Mutating an antibody against a DUF2282 protein

Our target was a DUF2282 domain-containing protein from Silvanigrellales, and the site on it was a patch of helices and loops.

Here is the target's sequence: MKLTKITYFTIACASILSNSSFAGTCTMHVTREACTGMEKESYAKCGGKASCDETKKTGSAEACAKAALEACANVAARQKQTKSKKITADFDGKPVEGGKNFCEPNRSDFNKC

The binder was an antibody Fv, which began as: VH: QVQLQESGPGLVKPSETLSLTCTVSGFSLTKSLLHWVRQAPGKGLEWLGVITVFGSTEYNTPFTSRLTISVDTSKNQFSLKLSSVTAADTAVYYCAREYDLPIDHWGQGTLVTVSS VL: EIVLTQSPDFQSVTPKEKVTITCRASQSVSIWLHWYQQKPDQSPKLLIKHASELFSGIPSRFSGSGSGTDFTLTINSLEAEDAATYYCQQDLYLPFTFGQGTKLEIK

Folding the sequences together gives this model.
């Protein structure tokens, strides 16, 4: 009578390596409201639309959150082009930090029209 | 009461890295942008880049491969590193604050000479 | 890249006279044009922001005007301490750029 436990043990060992495969996709959902008359400049990063998704490979949901926070940090010229910016993130299809806006409250003081 | 002070070596050898620190006080870092601007002797002002306290940067195009601007909020310090310097990088280097549009306060500047 | 062209490059002026310095942008910068004064061996100092707004502590003999591509800095009655180099600067488009400067000397 043959033991079937050896077959299951071999399959279980193969699954340990999946953590190193870049399986993680960080999807950032970006929305901008342009300053009046600056729609072309503000929306350029989203192909002329107010909203788009940007993707980046990250090793974890925590790394995805860091990438989303860094993406909020638009500098001076964008302040005069974009009235408000919102970024939420998903990691492998799951909301990061409950789907919070990573741009609150740190960016509202720099968005001047 | 707003204070910005540049510091670092005044002489750097060609091909090495120029490294400067800007120490700041008397204003809110979270509402400010920190710029680096340089001026070659007898020449005009050249904008190098800008950083927020959250670490987001923008660099002037010729410098994107050589320039790093960083911040240490625990020390109220901003840093500039310019790699692979030549004599063309000889200049007075300024850090400057932008609080509520535009740049409104400048440090004293520090001369960096690139020479063998 | 936005090019700012100042005129003149250099001017020698008698005290109490009116001085006009111009700045032309290669494309519209709206009102996002600022003027700085740099005295010899000193850091730049903000004079005028947003084309026409006098910065705190700056004497009322300084004024600015313009929008879009054509801007003017005016000193209505030149004083000896106004001998300096004057720069216009735009911060609407990256990279931020300065004009080449206008050096002002006293006769």
């Amino acid at each position: 009578m043959k033991l079937t436990k050896i077959t299951y043990f071999t399959i279980a060992c193969a699954s340990i390596l999946s953590n190193s495969s870049f399986a993680g996709t960080c999807t950032m959902h970006v929305t901008r409201e342009a300053c009046t008359g600056m729609e072309k400049e503000s929306y350029a990063k989203c192909g002329g639309k107010a909203s788009c998704d940007e993707t980046k490979k990250t090793g974890s949901a925590e790394a995805c959150a860091k990438a989303a926070l860094e993406a909020c940090a638009n500098v001076a010229a964008r302040q005069k082009q974009t009235k408000s910016k919102k970024i939420t993130a998903d990691f492998d299809g799951k909301p990061v930090e409950g789907g919070k806006n990573f741009c609150e409250p740190n960016r509202s003081d720099f968005n001047k029209c | 009461q707003v204070q910005l002070q540049e510091s670092g070596p005044g002489l750097v050898k060609p091909s090495e890295t120029l490294s400067l620190t800007c120490t700041v006080s008397g204003f809110s870092l979270t509402k400010s942008l920190l710029h680096w601007v340089r001026q070659a002797p007898g020449k005009g002002l050249e904008w190098l880049g800008v950083i927020t306290v959250f670490g987001s940067t923008e660099y002037n195009t010729p410098f994107t491969s050589r320039l790093t601007i960083s911040v240490d909020t625990s020390k109220n310090q901003f840093s500039l590193k310019l790699s692979s310097v030549t004599a063309a990088d000889t200049a007075v280097y300024y850090c400057a604050r932008e609080y509520d549009l535009p740049i409104d306060h400048w440090g004293q500047g520090t001369l960096v000479t690139v020479s063998s | 890249e936005i090019v700012l062209t100042q005129s003149p490059d250099f001017q020698s002026v008698t005290p109490k006279e009116k001085v006009t310095i111009t700045c032309r942008a290669s494309q519209s910068v709206s009102i996002w044009l600022h003027w700085y004064q740099q005295k010899p061996d000193q850091s730049p100092k903000l004079l005028i922001k947003h084309a026409s707004e006098l910065f705190s502590g700056i004497p009322s003999r300084f004024s600015g005007s313009g929008s879009g591509t054509d801007f003017t800095l005016t000193i209505n009655s030149l004083e000896a301490e106004d001998a300096a180099t004057y720069y216009c600067q735009q911060d609407l488009y990256l990279p931020f750029t300065f004009g080449q400067g206008t050096k002002l000397e006293i006769k």

Numbering runs sequentially along each chain, with no antibody scheme applied. The target's site included a loop from Thr36 to Met38, nearby Glu41 and Lys45, a largely nonpolar loop from Ala73 to Ala77, the helical residues Glu70 and Arg78 to Gln81, and Lys112 near the chain's end.

At the start, heavy Leu33, Val50 and Glu58 and light Leu94 and Phe96 gathered around target Val75 to Ala77. Light Asp91 paired with target Lys80, and heavy Asp100 with target Lys112. In each round, a script made mutations in the current lead, and the variant was compared with that lead. All structures and binding outcomes here were computed, and none was measured.

1. Given light S30R, the antibody was predicted to bind better. Ser30, in CDR-L1, had made no lasting contact, whereas arginine hydrogen-bonded to the backbone of target Thr36 and lay against Met38. Its length probably let it offer a hydrocarbon stem to the methionine and a polar tip to the backbone. This variant became the current lead.

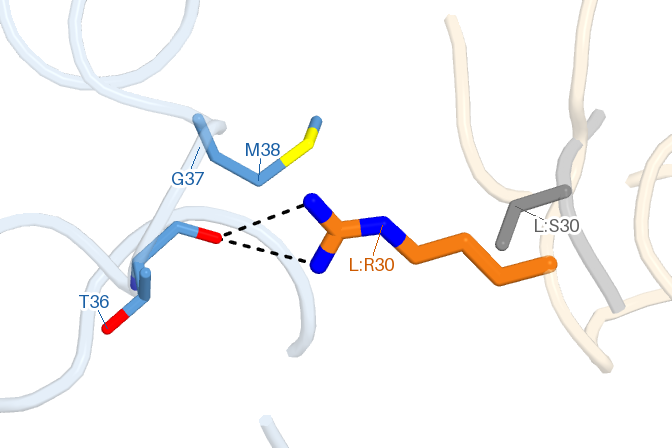
Light S30R beside target Thr36, Gly37 and Met38, with the old side chain gray, the new one orange and the target's residues blue. In every panel, a dashed line is a polar contact in that particular model; the text follows the consensus of the predictions, so the two can differ.

2. The computed effect of light L92Y on binding, judged against the current lead, was a large reduction. Leu92, in CDR-L3, had nestled against target Met38 and Lys80 and made a backbone hydrogen bond to Gln81. With tyrosine, the complex could not be placed reliably, perhaps because the long, rigid ring did not fit the space. Leucine stayed.

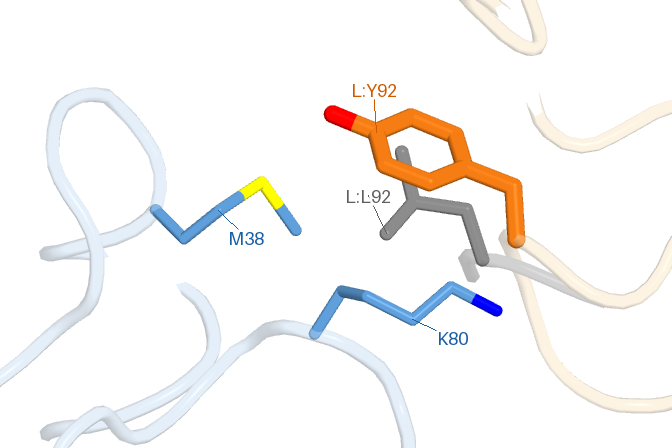
Light L92Y with target Met38 and Lys80.

3. This round tried heavy S56G + light F96W, and modelled binding held about steady. Position 56, in CDR-H2, only grazed the target before and after. In CDR-L3, Phe96 had rested on target Ala76 and Ala77, while tryptophan met Gln79. Elsewhere, heavy Glu58 lost a salt bridge to target Arg78, and heavy Leu33 and light Asp91 lost packing against target Val75 and Lys80, respectively. The contacts did not explain why this cost so little. Neither mutation was kept.

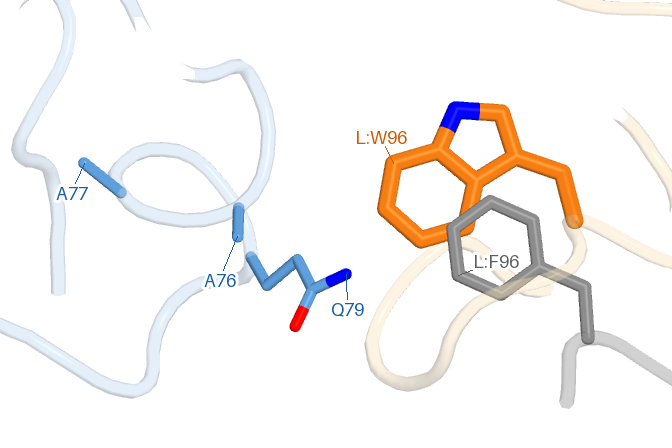
Light F96W with target Ala76, Ala77 and Gln79.

4. With heavy F54K applied, binding was expected to be greatly reduced. In the current lead, this CDR-H2 phenylalanine covered target Ala73, and the lysine variant had no dependable placement. A flexible, charged chain was probably a poor substitute for a flat ring over a methyl group. The lead was unchanged.

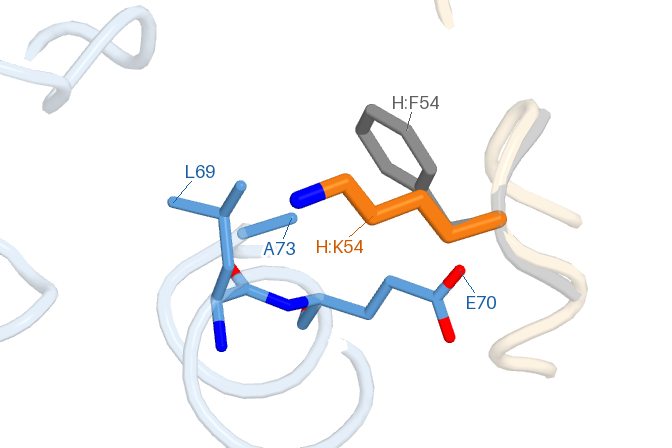
Heavy F54K, laid onto the earlier design's pose, with target Leu69, Glu70 and Ala73.

5. Given light R30Y + light L94F, the antibody was predicted to bind far worse. Arg30 had held target Thr36 and Met38, and Leu94, in CDR-L3, had touched target Ala77. No trustworthy arrangement emerged for the variant. Losing the arginine's hydrogen bond or crowding the alanine could each have mattered, but the round could not separate them. Both mutations were dropped.

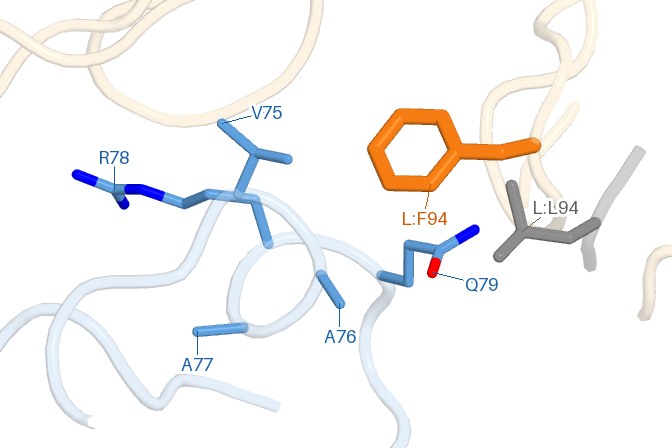
Light L94F with the target stretch from Val75 to Gln79.

6. The modelled effect of heavy L33R + light Y93L was a reduction in binding. Leu33, in CDR-H1, had sat against target Val75 and Ala76, and Tyr93, in CDR-L3, against target Met38 and Glu41. The antibody now took a different pose, with heavy Arg33 near target Arg78 and light Leu93 just brushing target Gln79 and Phe110. Repulsion between the arginines and the lost packing were both plausible causes. The lead stood.

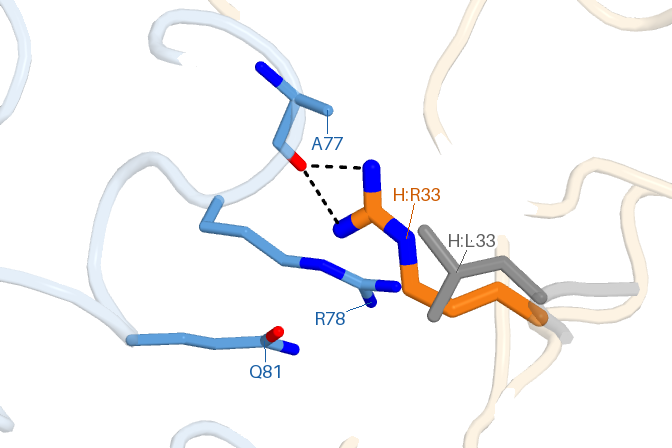
Heavy L33R, with the old binder laid onto the new pose, beside target Ala77, Arg78 and Gln81.

7. Next came light R30S + light D91A, and predicted binding dropped sharply. The first mutation undid round 1. The second removed the CDR-L3 carboxylate that paired with target Lys80, a residue Asp91 had also engaged through packing and a backbone hydrogen bond. The variant's position on the target was uncertain. The lost charge pair likely contributed, though D91A was never tested alone, and neither mutation went forward.

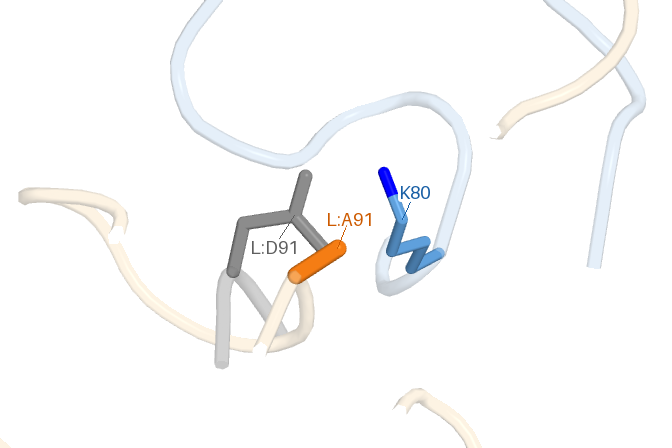
Light D91A with target Lys80.

8. With heavy T52F + light R30V applied, computed binding was much weaker. Thr52, in CDR-H2, had lightly touched target Asn74 and Val75, and there may have been no room for a ring. Valine, meanwhile, could not supply light Arg30's side-chain hydrogen bond to target Thr36. No reliable complex was available to check either explanation, and the pair was discarded.

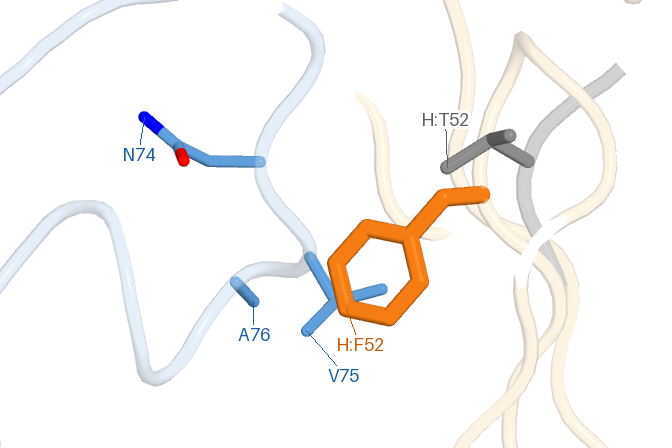
Heavy T52F, laid onto the earlier design's pose, with target Asn74, Val75 and Ala76.

9. Given heavy F54K + light R30K, the antibody was expected to bind far worse, and it found no convincing placement. Lysine preserved the positive charge beside target Thr36 and Met38, but the ring over target Ala73 was gone again. Since F54K alone had already caused a large drop, this said little about lysine at light position 30. Neither was retained.

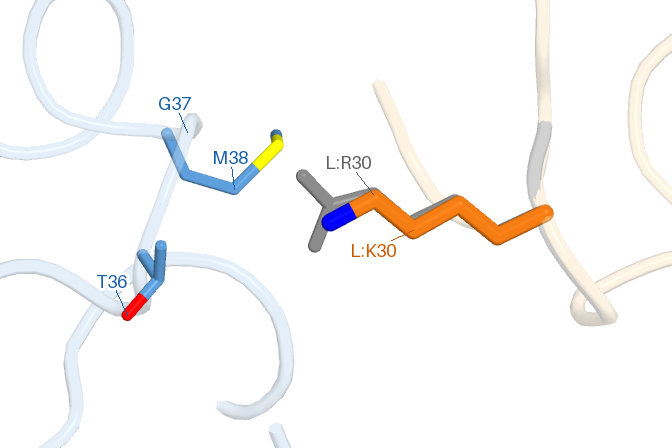
Light R30K, laid onto the earlier design's pose, with target Thr36, Gly37 and Met38.

10. The predicted effect of heavy E58Q on binding was roughly neutral. Glu58, in CDR-H2, had leaned on target Val75 and formed a salt bridge with Arg78. Glutamine, similar in shape but uncharged, kept the first contact and gave up the second. That suggested the salt bridge added little, as often happens when water competes for the charges. The lead kept its glutamate.

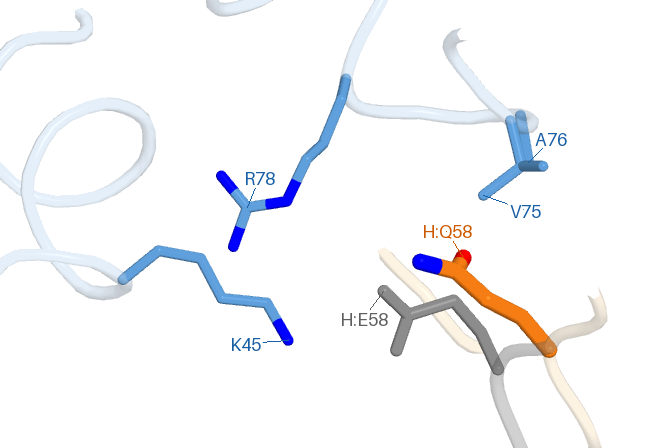
Heavy E58Q with target Lys45, Val75, Ala76 and Arg78.

11. This round tried heavy E58W, and modelled binding fell steeply, with no well-defined complex. Losing the salt bridge to target Arg78 was unlikely to be the reason, because glutamine had lost it too. More probably, the bulky indole could not be accommodated beside target Val75. The mutation was set aside.

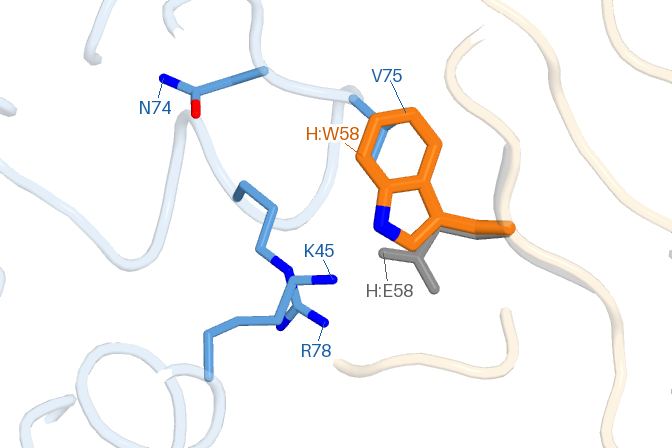
Heavy E58W, laid onto the earlier design's pose, with target Lys45, Asn74, Val75 and Arg78.

12. With light R30F applied, predicted binding was reduced. Phenylalanine still lay against target Met38 but made no hydrogen bond to Thr36. Heavy Thr52 gained packing on target Val75, while heavy Leu33, heavy Glu58 and light Leu94 lost their respective contacts with target Ala76, Arg78 and Ala77. Covering the methionine apparently did not replace everything arginine did, so arginine stayed.

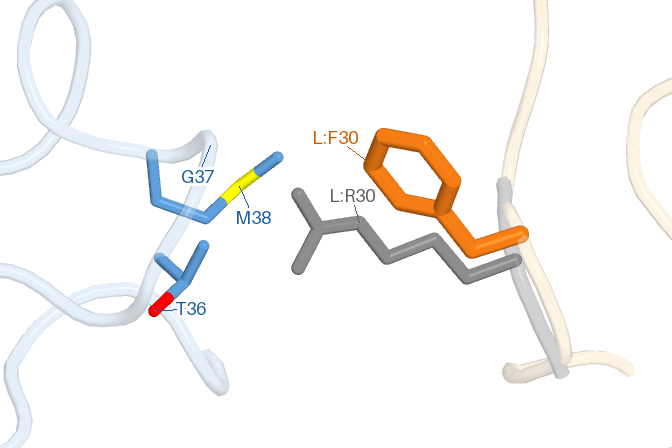
Light R30F with target Thr36, Gly37 and Met38.

13. Given heavy F54N, the antibody was computed to bind far worse, and its placement became unreliable. A neutral polar residue had now fared as lysine had, so positive charge could hardly be the whole explanation. The shared problem seemed to be the loss of the nonpolar ring against target Ala73. The lead kept Phe54.

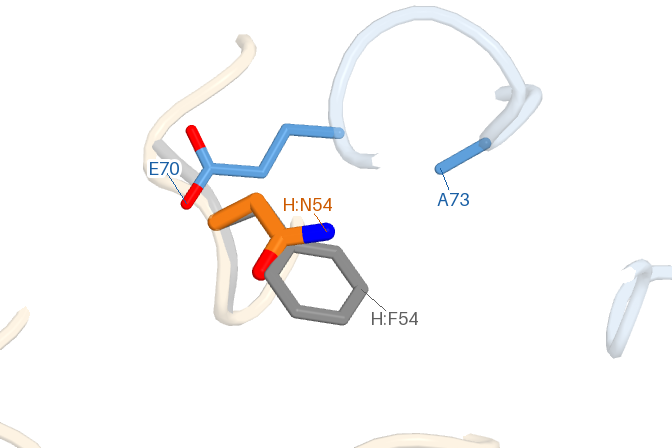
Heavy F54N, laid onto the earlier design's pose, with target Glu70 and Ala73.

14. The expected effect of heavy F54N + light L94Q on binding was a large reduction. Polar amides replaced the hydrophobic side chains that had met target Ala73 and Ala77, and no credible pose resulted. F54N had done as much by itself, so the role of light Leu94 remained open. Both mutations were left behind.

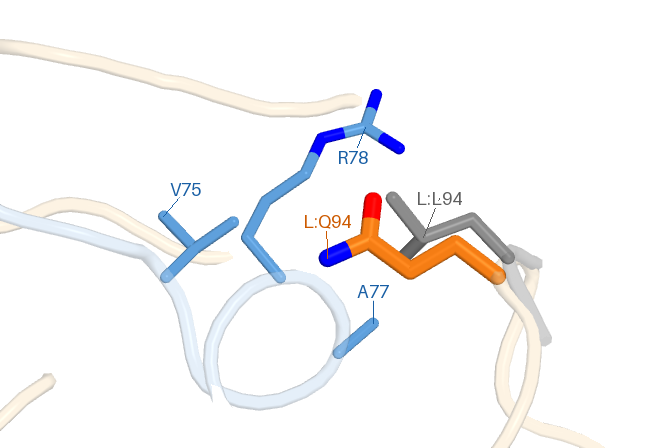
Light L94Q, laid onto the earlier design's pose, with target Val75, Ala77 and Arg78.

15. Next came heavy S56K, and computed binding stayed about level. Like serine, lysine only skimmed target Glu70 and Val75, and it formed no salt bridge with the glutamate. Heavy Leu33 also slipped off target Ala76. Merely bringing an opposite charge nearby seemed to gain nothing, and the lead remained as it was.

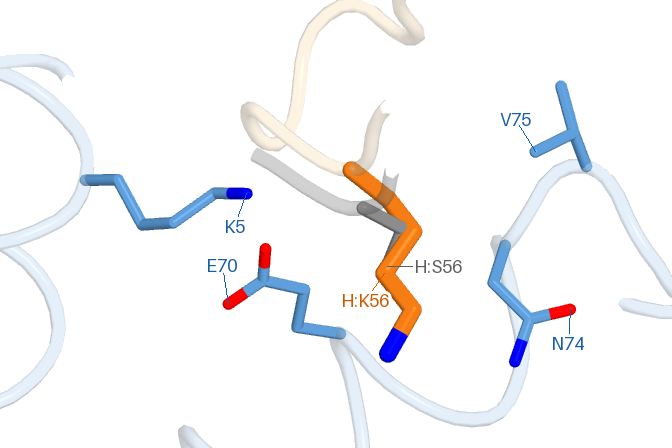
Heavy S56K with target Lys5, Glu70, Asn74 and Val75.

16. With heavy T52N + heavy S56D applied, predicted binding was greatly enhanced. Both CDR-H2 positions had been marginal contacts, but now Asn52 hydrogen-bonded to the backbone of target Asn74, and Asp56 settled against target Val75. Heavy Leu101 gained contact with target Gln79, and light Leu94 with target Ala76. In exchange, heavy Val50 left target Val75, and heavy Asp100 and Leu101, in CDR-H3, let go of target Lys112. An amide is well suited to an exposed loop backbone, which may explain part of the gain, but neither mutation was tested alone. Both went forward in the new current lead.

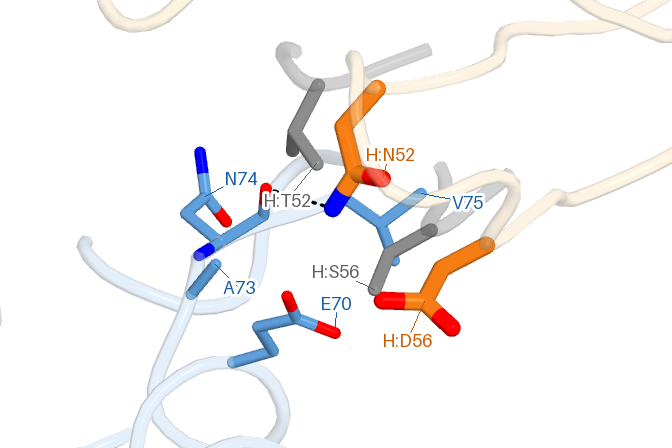
Heavy T52N + heavy S56D with target Glu70, Ala73, Asn74 and Val75.

17. Given light Y93G, the antibody was predicted to bind far worse than the new lead. Tyr93 had spread across target Met38 and Glu41, and with glycine no binding geometry could be trusted. Removing the side chain took away that surface and may also have loosened CDR-L3, which carried the neighbouring contacts to target Lys80. Tyrosine was retained.

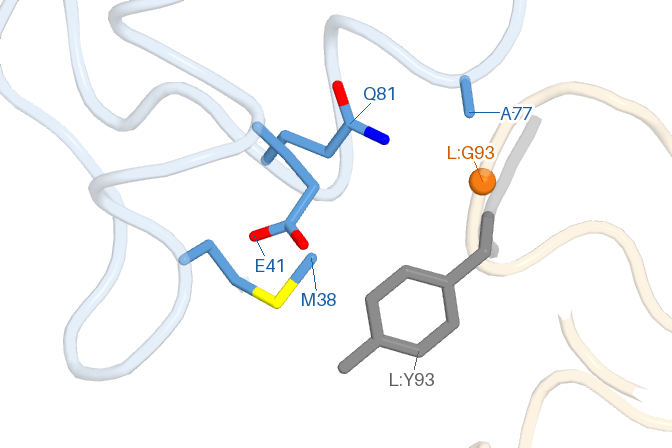
Light Y93G, laid onto the earlier design's pose, with target Met38, Glu41, Ala77 and Gln81.

18. The modelled effect of light R30M on binding was a large reduction, with the pose left uncertain. Methionine offered a long, flexible chain but lacked arginine's charge and its donors for the backbone of target Thr36. That probably mattered, although serine and phenylalanine had lacked them too and still yielded poses in earlier designs, so the contacts did not explain the size of the drop. Arginine stayed.

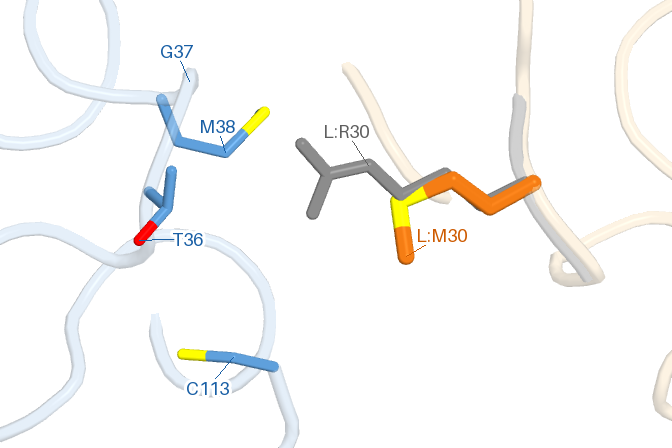
Light R30M, laid onto the earlier design's pose, with target Thr36, Gly37, Met38 and Cys113.

The best design overall was the lead from round 16, carrying light S30R + heavy T52N + heavy S56D. It was predicted to bind far better than the starting antibody, and its interface was modelled with confidence.

Its sequence was: VH: QVQLQESGPGLVKPSETLSLTCTVSGFSLTKSLLHWVRQAPGKGLEWLGVINVFGDTEYNTPFTSRLTISVDTSKNQFSLKLSSVTAADTAVYYCAREYDLPIDHWGQGTLVTVSS VL: EIVLTQSPDFQSVTPKEKVTITCRASQSVRIWLHWYQQKPDQSPKLLIKHASELFSGIPSRFSGSGSGTDFTLTINSLEAEDAATYYCQQDLYLPFTFGQGTKLEIK

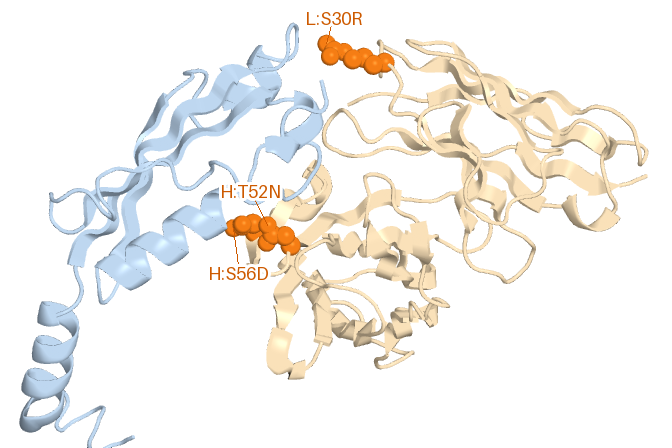
The whole final complex, with the target pale blue, the binder pale orange and the side chains that differ from the start as orange spheres.

So what did this target want from a binder? On the light chain, the predictions favored arginine at position 30, reaching the backbone of target Thr36 while lying along Met38. They favored leucine at 92 against target Met38 and Lys80, and tyrosine at 93 across target Met38 and Glu41. An acid at 91 for target Lys80 and a leucine at 94 by target Ala76 also looked worth keeping, though these were changed only alongside other mutations.

On the heavy chain, the predictions favored a close fit around the target loop from Ala73 to Ala77. That meant an aromatic ring at 54, asparagine at 52 together with aspartate at 56, and probably a nonpolar residue at 33. At 58, a moderate size seemed to count for more than charge.

The predictions argued against polar replacements for heavy Phe54, large rings at heavy 58 or light 92, stripping light Tyr93 to glycine, and trading light Arg30 for a hydrophobic residue. More tentatively, they also argued against placing a positive charge beside target Arg78.